Side-chain changes in a minibinder against an actinomycete N-acetyltransferase

The target was an N-acetyltransferase from Actinomycetes, or possibly one domain of it, with this sequence: MTEIRPVRAADAPRLTGLLAQLGYPGEPGAVAGRLLAVLSSATQQVLIATPAGDSRIDGYVGVERRPPGLEQDERVEITGLVVDSAARRSGVGRALVRAAEQWAVQQGLHTIVVRSNVVRPESHSFYEGIGYRRKSTSHTYRKKV

The starting design was a minibinder of 65 residues: SPVDPLKRKFGNRIKEYLLWRDDYSKNTWWVIIILKSGDLYLYKVELKDGKYIPKPLYKAKPKKQ

The predicted pose of the binder on its target:
């Protein structure tokens, strides 16, 4: 049975290991620093999926309350969804997204958005299978200044 | 211990700490200090010439949940 809970500072080593195992490169300690930033943020949350007894981390979902702009209303965005390869096909991804949706409702918000990498067709099938509809496709351009 | 210079620095203000070794360097540790005030600190601690040398990396105050 998958349990969902807020992230804690003590999760830093296990989250670092999970992200490294899944090929998310980064400086050692960078995950811990970003976790502390999330823990201090009034608009962000990370929810952890764990088996009963909290014996391991099976995945996480990051969420952020996005302010309104000229072109969009206030909404919750899923900023990342990571599931351990050993926990895939066990409903962990669905449980994490459902928890993100419940968090959005707790924020008083009923619009939730996610940006998914289009080169991963299993992500498209996953989100559509749980009631999300593709709205747009875009490219990310980056420049270091 | 790699946390000892931080225990001396913060003293009885420490509520708890988390210490773990870097995956790649046997002379490097990471420490999260949680103060009784709720303040959070991230340190990198390196062993150099027999001494543990802490370097502050981040300071934060957690939001109420």
């Amino acid at each position: 049975m998958t349990e969902i809970r807020p992230v804690r500072a003590a999760d830093a080593p296990r989250l670092t290991g999970l992200l490294a195992q899944l090929g998310y490169p980064g400086e050692p300690g960078a995950v811990a620093g970003r976790l502390l930033a999330v823990l201090s943020s009034a608009t962000q949350q990370v929810l952890i999926a764990t088996p009963a007894g909290d014996s391991r981390i099976d995945g996480y979902v990051g969420v952020e309350r996005r302010p309104p702009g000229l072109e969009q209303d206030e909404r919750v965005e899923i900023t990342g969804l990571v599931v351990d390869s050993a926990a895939r096909r066990s409903g962990v991804g669905r449980a994490l997204v459902r928890a993100a949706e419940q968090w959005a409702v707790q924020q008083g918000l009923h619009t939730i958005v996610v940006r998914s990498n289009v080169v991963r067709p299993e992500s498209h099938s996953f989100y559509e299978g749980i009631g999300y509809r593709r709205k747009s496709t875009s490219h990310t351009y980056r420049k270091k200044v | 211990s790699p946390v000892d210079p931080l225990k001396r620095k913060f003293g009885n203000r420490i509520k708890e700490y988390l210490l773990w070794r870097d995956d790649y360097s046997k002379n490097t540790w990471w420490v999260i200090i949680i103060l009784k005030s709720g303040d959070l600190y991230l340190y990198k601690v390196e062993l150099k010439d027999g001494k543990y040398i802490p370097k502050p990396l981040y300071k934060a105050k957690p939001k109420k949940q």

The site comprised two helical stretches of the target, around A9 to T16 and A32 to S40, together with neighboring residues such as P28, G29, S41 and Q44. Much of it consisted of alanine, glycine and proline. The binder faced it with four strands, which presented L18, W20, W30, I32, L40, L42, Y58 and A60, while its loop residue K63 hydrogen-bonded to the target backbone. All structures and binding outcomes were computed rather than measured.

For the D22Y variant, predicted binding was about the same as for the starting design. In a binder loop, D22 had only grazed target P28, whereas tyrosine lay against both P28 and T16. The added contact brought no evident benefit, and the starting design remained the current lead.

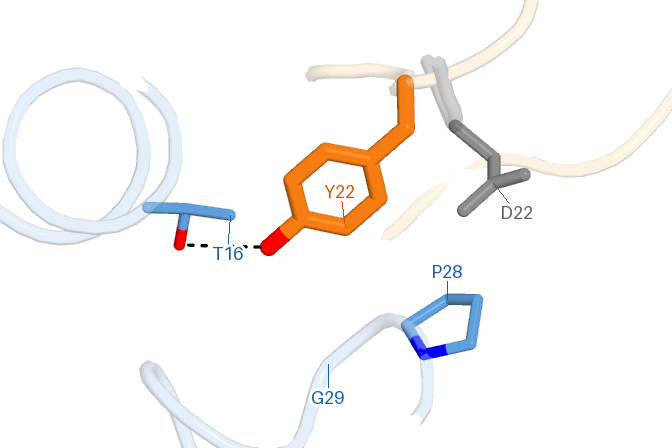
D22Y is shown with the old side chain in gray, the new one in orange, and target residues T16, P28 and G29 in blue. In every panel, a dashed line is a polar contact in that particular model; the discussion ignores those that don't recur across predictions.

The I32V variant's predicted affinity sank below that of the current lead. I32, on the binder's second strand, had rested against target L36. Valine is one carbon smaller and may have left that hydrophobic contact underfilled, but the variant could not be placed reliably on the target, so its contacts were unknown.

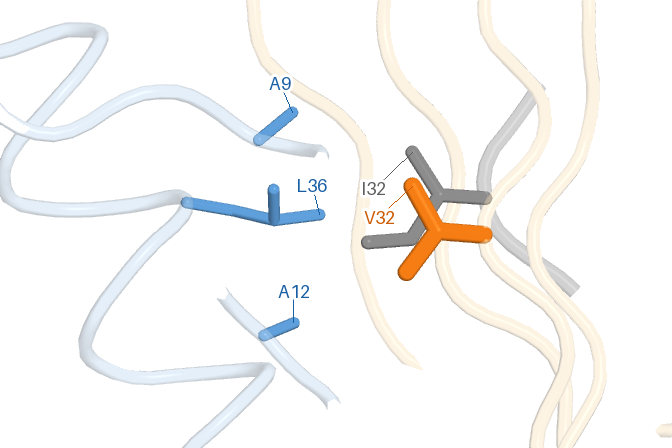
Binder change I32V is shown with target A9, A12 and L36.

Y24F was neutral for predicted binding. The binder's loop tyrosine had made only glancing contact with target P28, and phenylalanine made no lasting contact. The hydroxyl group therefore appeared dispensable.

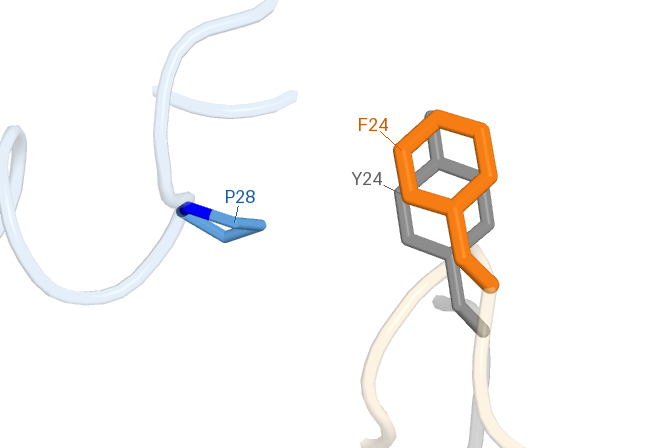
Y24F is drawn beside target P28.

With D22F, the modelled interface bound about as well as that of the current lead. Like tyrosine, phenylalanine replaced the aspartate's light touch on target P28 with packing against T16 and P28. An aromatic ring here seemed to offer no net gain, with or without a hydroxyl.

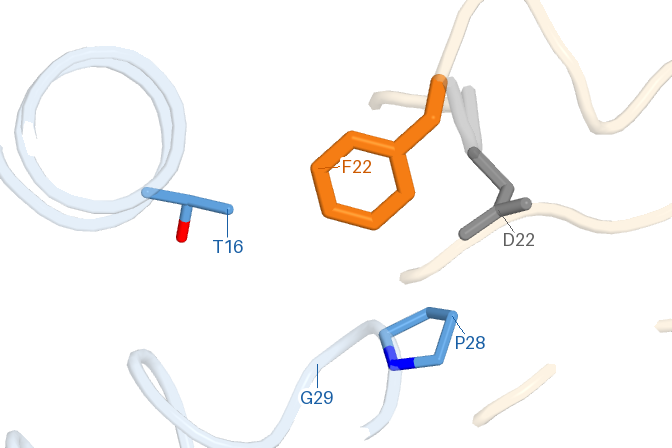
D22F appears with target T16, P28 and G29.

The K63R variant's affinity was predicted to stay level with the current lead. The binder's lysine had hydrogen-bonded to the backbone of target V38, S41 and Q44, and its own backbone had bonded to that of L39. Arginine lost the main-chain pairing but bonded to the backbone of all four residues, with packing shifted from S41 and A42 to L39, S40 and S41. Either long, positively charged donor apparently suited the carbonyl groups at this helix end.

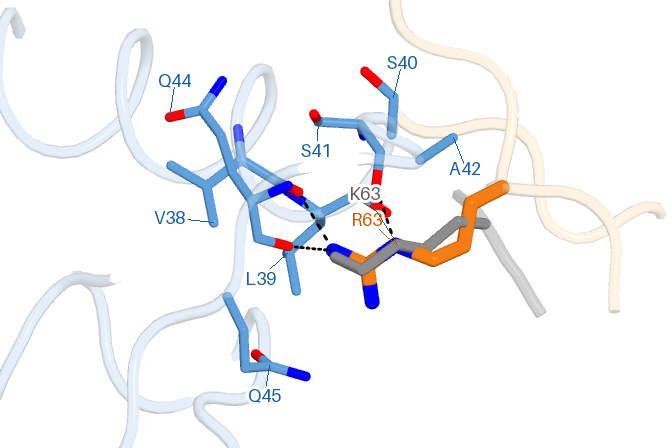
K63R is shown with target V38 through A42, Q44 and Q45.

A60F was unfavorable for predicted binding. A60, on the binder's fourth strand, had set its methyl group against target L36. A phenyl ring may have been too large for so close an approach, although no dependable model of the complex emerged to show this.

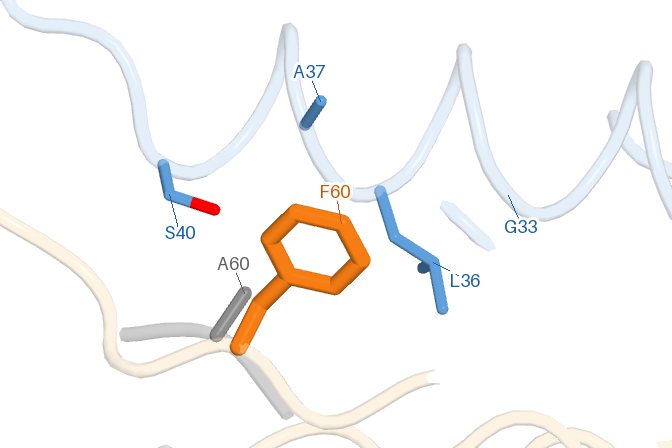
A60F is drawn with target G33, L36, A37 and S40.

For the Y24E variant, computed binding was essentially unchanged. Glutamate gave up the tyrosine's marginal contact with target P28 and found no stable partner. Since both a nonpolar ring and an acid were tolerated, binder position 24 probably lay outside the working interface.

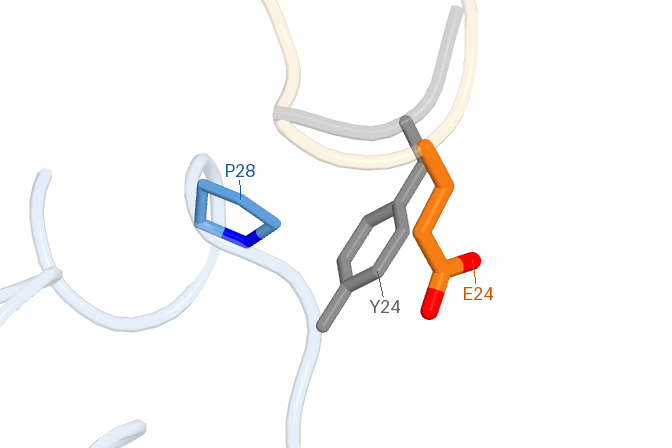
Y24E appears beside target P28.

The L42F variant's expected affinity stayed level with the current lead. On the binder's third strand, leucine had contacted target A32, and phenylalanine extended the contact to G29 and G33. These glycines presumably left room for the ring, but covering them conferred no clear advantage.

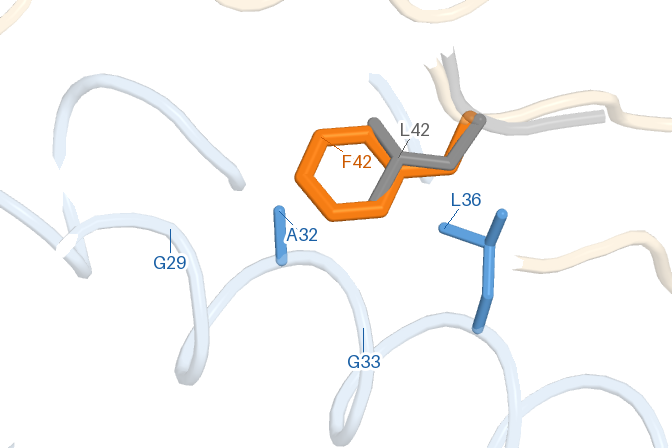
Binder change L42F is shown with target G29, A32, G33 and L36.

Y58A was favorable for predicted binding, and this design became the current lead. The tyrosine on the binder's fourth strand had lain against target L36 and A37, whereas alanine scarcely reached L36. Lost contact alone did not explain the gain. One possibility was that the bulky ring had kept the sheet from settling against the helix.

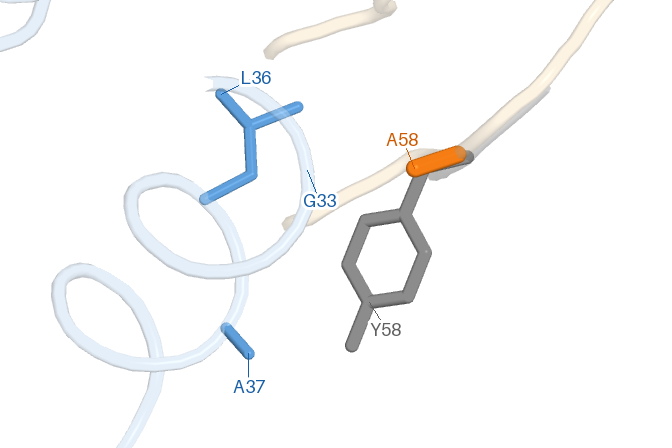
Y58A is drawn with target G33, L36 and A37.

With D22S added to the Y58A design, the interface was predicted to bind no differently. Serine, like aspartate, just brushed target P28. The negative charge on a short side chain thus seemed to contribute little at this loop position.

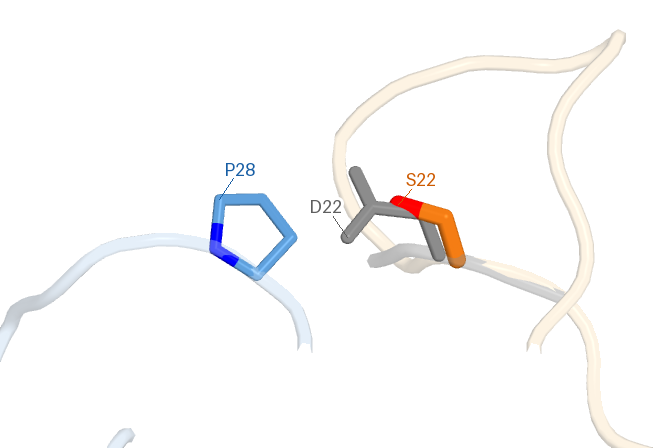
D22S is shown near target P28.

The W30Y variant's computed affinity remained close to that of the current lead. Tyrosine, on the binder's second strand, preserved the tryptophan's packing against target P28 and G29 and added a hydrogen bond to the P28 backbone. That bond may only have repaid the cost of removing water from the polar groups.

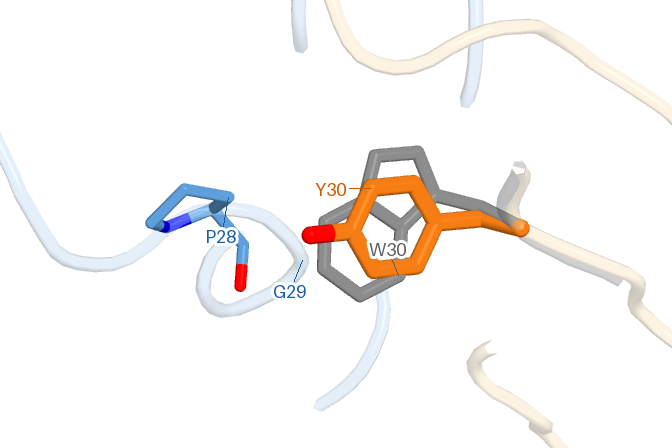
W30Y appears with target P28 and G29.

W30I was strongly favorable for predicted binding and joined Y58A in the current lead. Isoleucine contacted the same target residues as tryptophan, P28 and G29. Elsewhere, binder D22 now packed against target P28, and binder L40 lost its contact with target L39. These shifts suggested that a compact, branched side chain, of a kind well suited to strands, let the binder sit against the target loop better than either aromatic residue had.

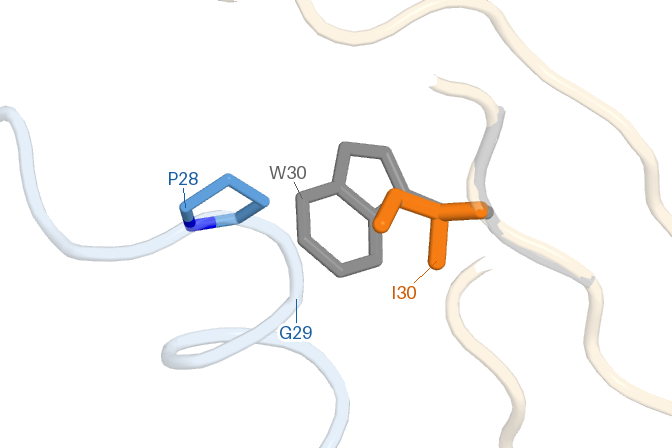
W30I is drawn with target P28 and G29.

For the P62A variant, the modelled interface bound far worse. The binder's loop proline had only skimmed target L39 and S40, and alanine held no persistent contact. The neighboring K63 gained contact with target S40 but lost its hydrogen bonds to V38 and L39, while binder L40 lost its packing against target A9. Proline restricts backbone rotation, so its likely role was to hold K63 in position.

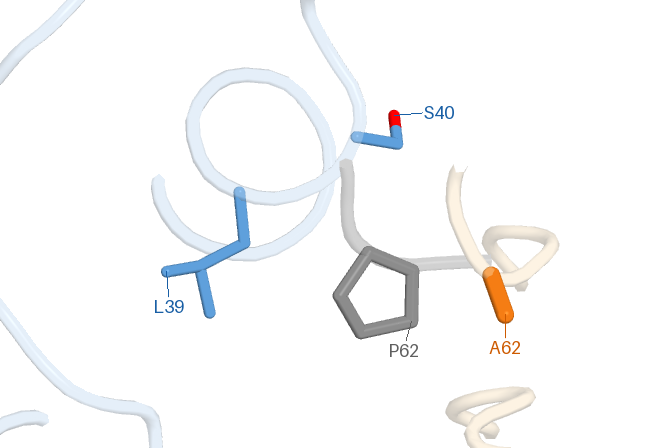
P62A is shown with target L39 and S40.

The L40F variant's predicted affinity fell far below that of the current lead. Leucine on the binder's third strand had contacted target A9 and L36, and phenylalanine kept both and added L39. The contacts themselves did not account for the loss, though a rigid ring might have fitted poorly between the two helices.

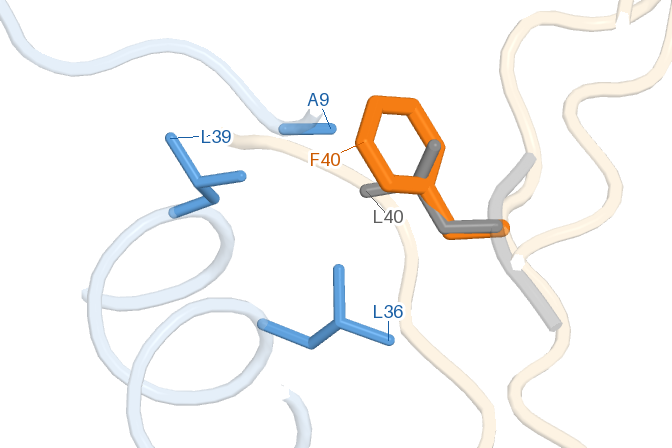
Binder change L40F appears with target A9, L36 and L39.

L40M was unfavorable for computed binding. Methionine retained contact with target L36 but exchanged A9 for L39, and binder K63 lost its hydrogen bond to target V38. Both replacements at this position reached L39 and both fared worse, which suggested that the shorter, branched leucine better preserved the seating of the binder.

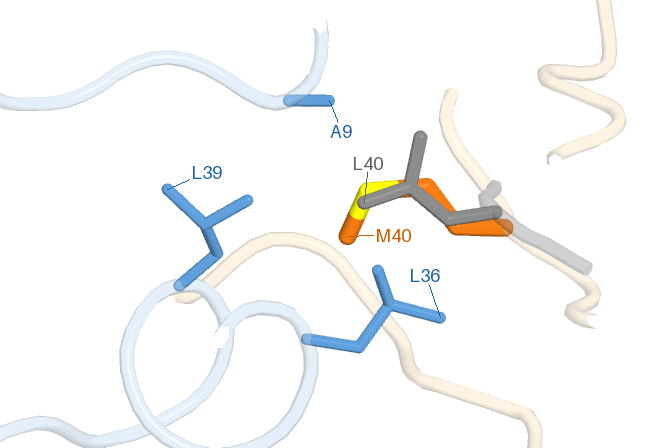
Binder change L40M is drawn with target A9, L36 and L39.

For the K63H variant, the interface was predicted to bind worse. Histidine kept the main-chain bond to target L39 and lay against S40, S41 and A42, but the lysine's hydrogen bonds to V38, S41 and Q44 disappeared. Shorter than lysine or arginine and usually uncharged, it probably could not engage that cluster of carbonyls.

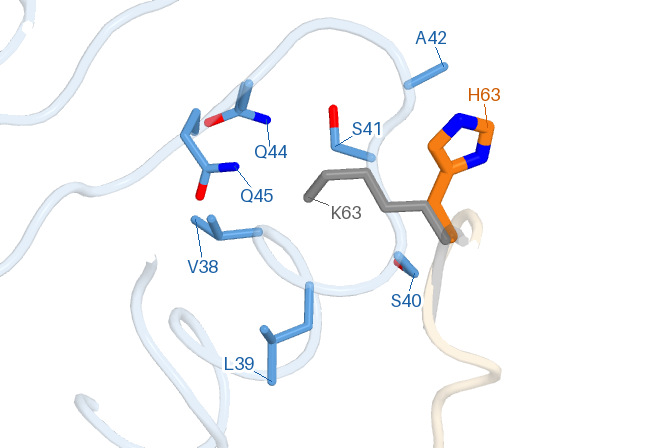
K63H is shown with target V38 through A42, Q44 and Q45.

The D22E variant's predicted affinity rose above that of the current lead, and the change was kept. Aspartate had packed only against target P28. Glutamate, one methylene longer, also reached T16 and hydrogen-bonded to the backbone of G29. Tyrosine and phenylalanine had reached T16 without benefit, and serine had not reached it, so the combination of length and a hydrogen-bond acceptor seemed important. Those changes had preceded W30I, however, which made the comparison imperfect.

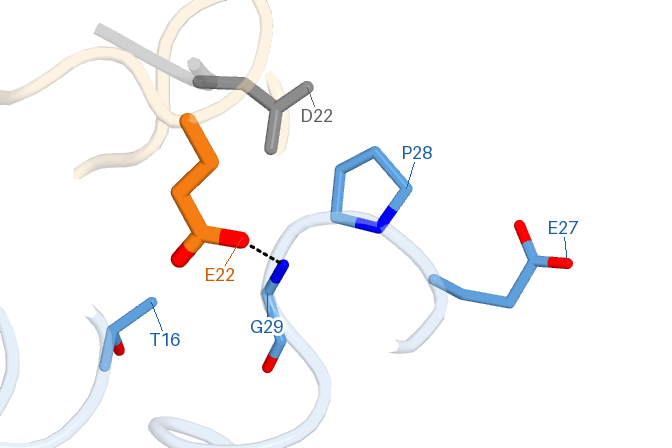
D22E appears with target T16, E27, P28 and G29.

D23I was unfavorable for predicted binding. The binder's loop aspartate had had no regular partner on the target, whereas isoleucine contacted T16, and binder K44 gained contact with target P28. At the same time, binder E22 lost both its packing against T16 and its hydrogen bond to G29. The new side chain appeared to displace a more useful neighbor.

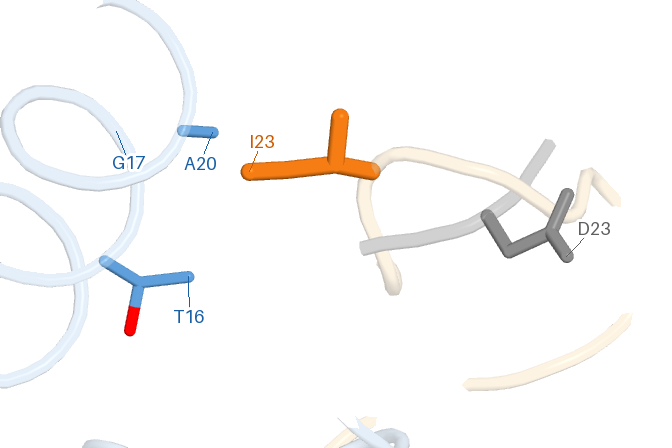
D23I is drawn with target T16, G17 and A20.

The best design of the series was D22E+W30I+Y58A, which was predicted to bind far better than the starting design and had a confidently modelled interface. Its sequence was: SPVDPLKRKFGNRIKEYLLWREDYSKNTWIVIIILKSGDLYLYKVELKDGKYIPKPLAKAKPKKQ

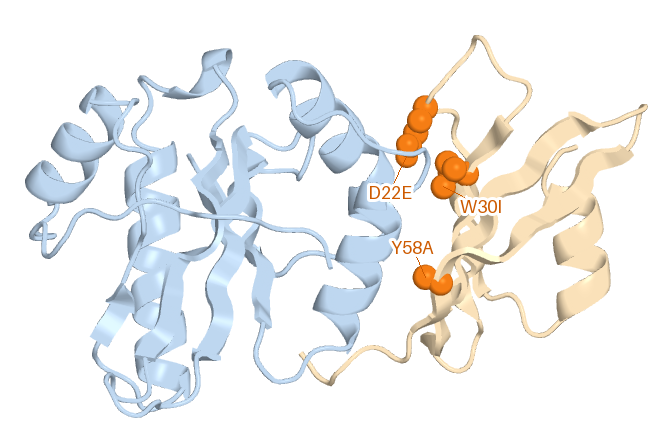
The whole final complex is shown with the target in pale blue, the binder in pale orange, and the side chains changed by D22E+W30I+Y58A as orange spheres.

Overall, the predictions favored a closely fitted nonpolar face with hydrogen bonds to the target backbone on either side. On the binder's first strand, L18 met target A10 and W20 met A12, P13 and A32, although neither was varied. Elsewhere the preferred binder residues were isoleucine at 30 against target P28 and G29, leucine at 40 against A9 and L36, and alanine at 58 and 60 near L36. Binder position 42 accepted leucine or phenylalanine over target A32. Isoleucine was preferred to valine at binder position 32, though it was not among the final contacts.

For the polar anchors, the predictions favored glutamate at binder position 22 to reach target G29, and lysine or arginine at 63, preceded by proline, to engage the backbone around target V38 to Q44. They argued against aromatic bulk at binder positions 30, 40, 58 and 60, methionine at 40, alanine at 62, histidine at 63 and isoleucine at 23. On this surface, a side chain that fitted and left the anchors intact was generally predicted to serve better than one that merely touched more residues.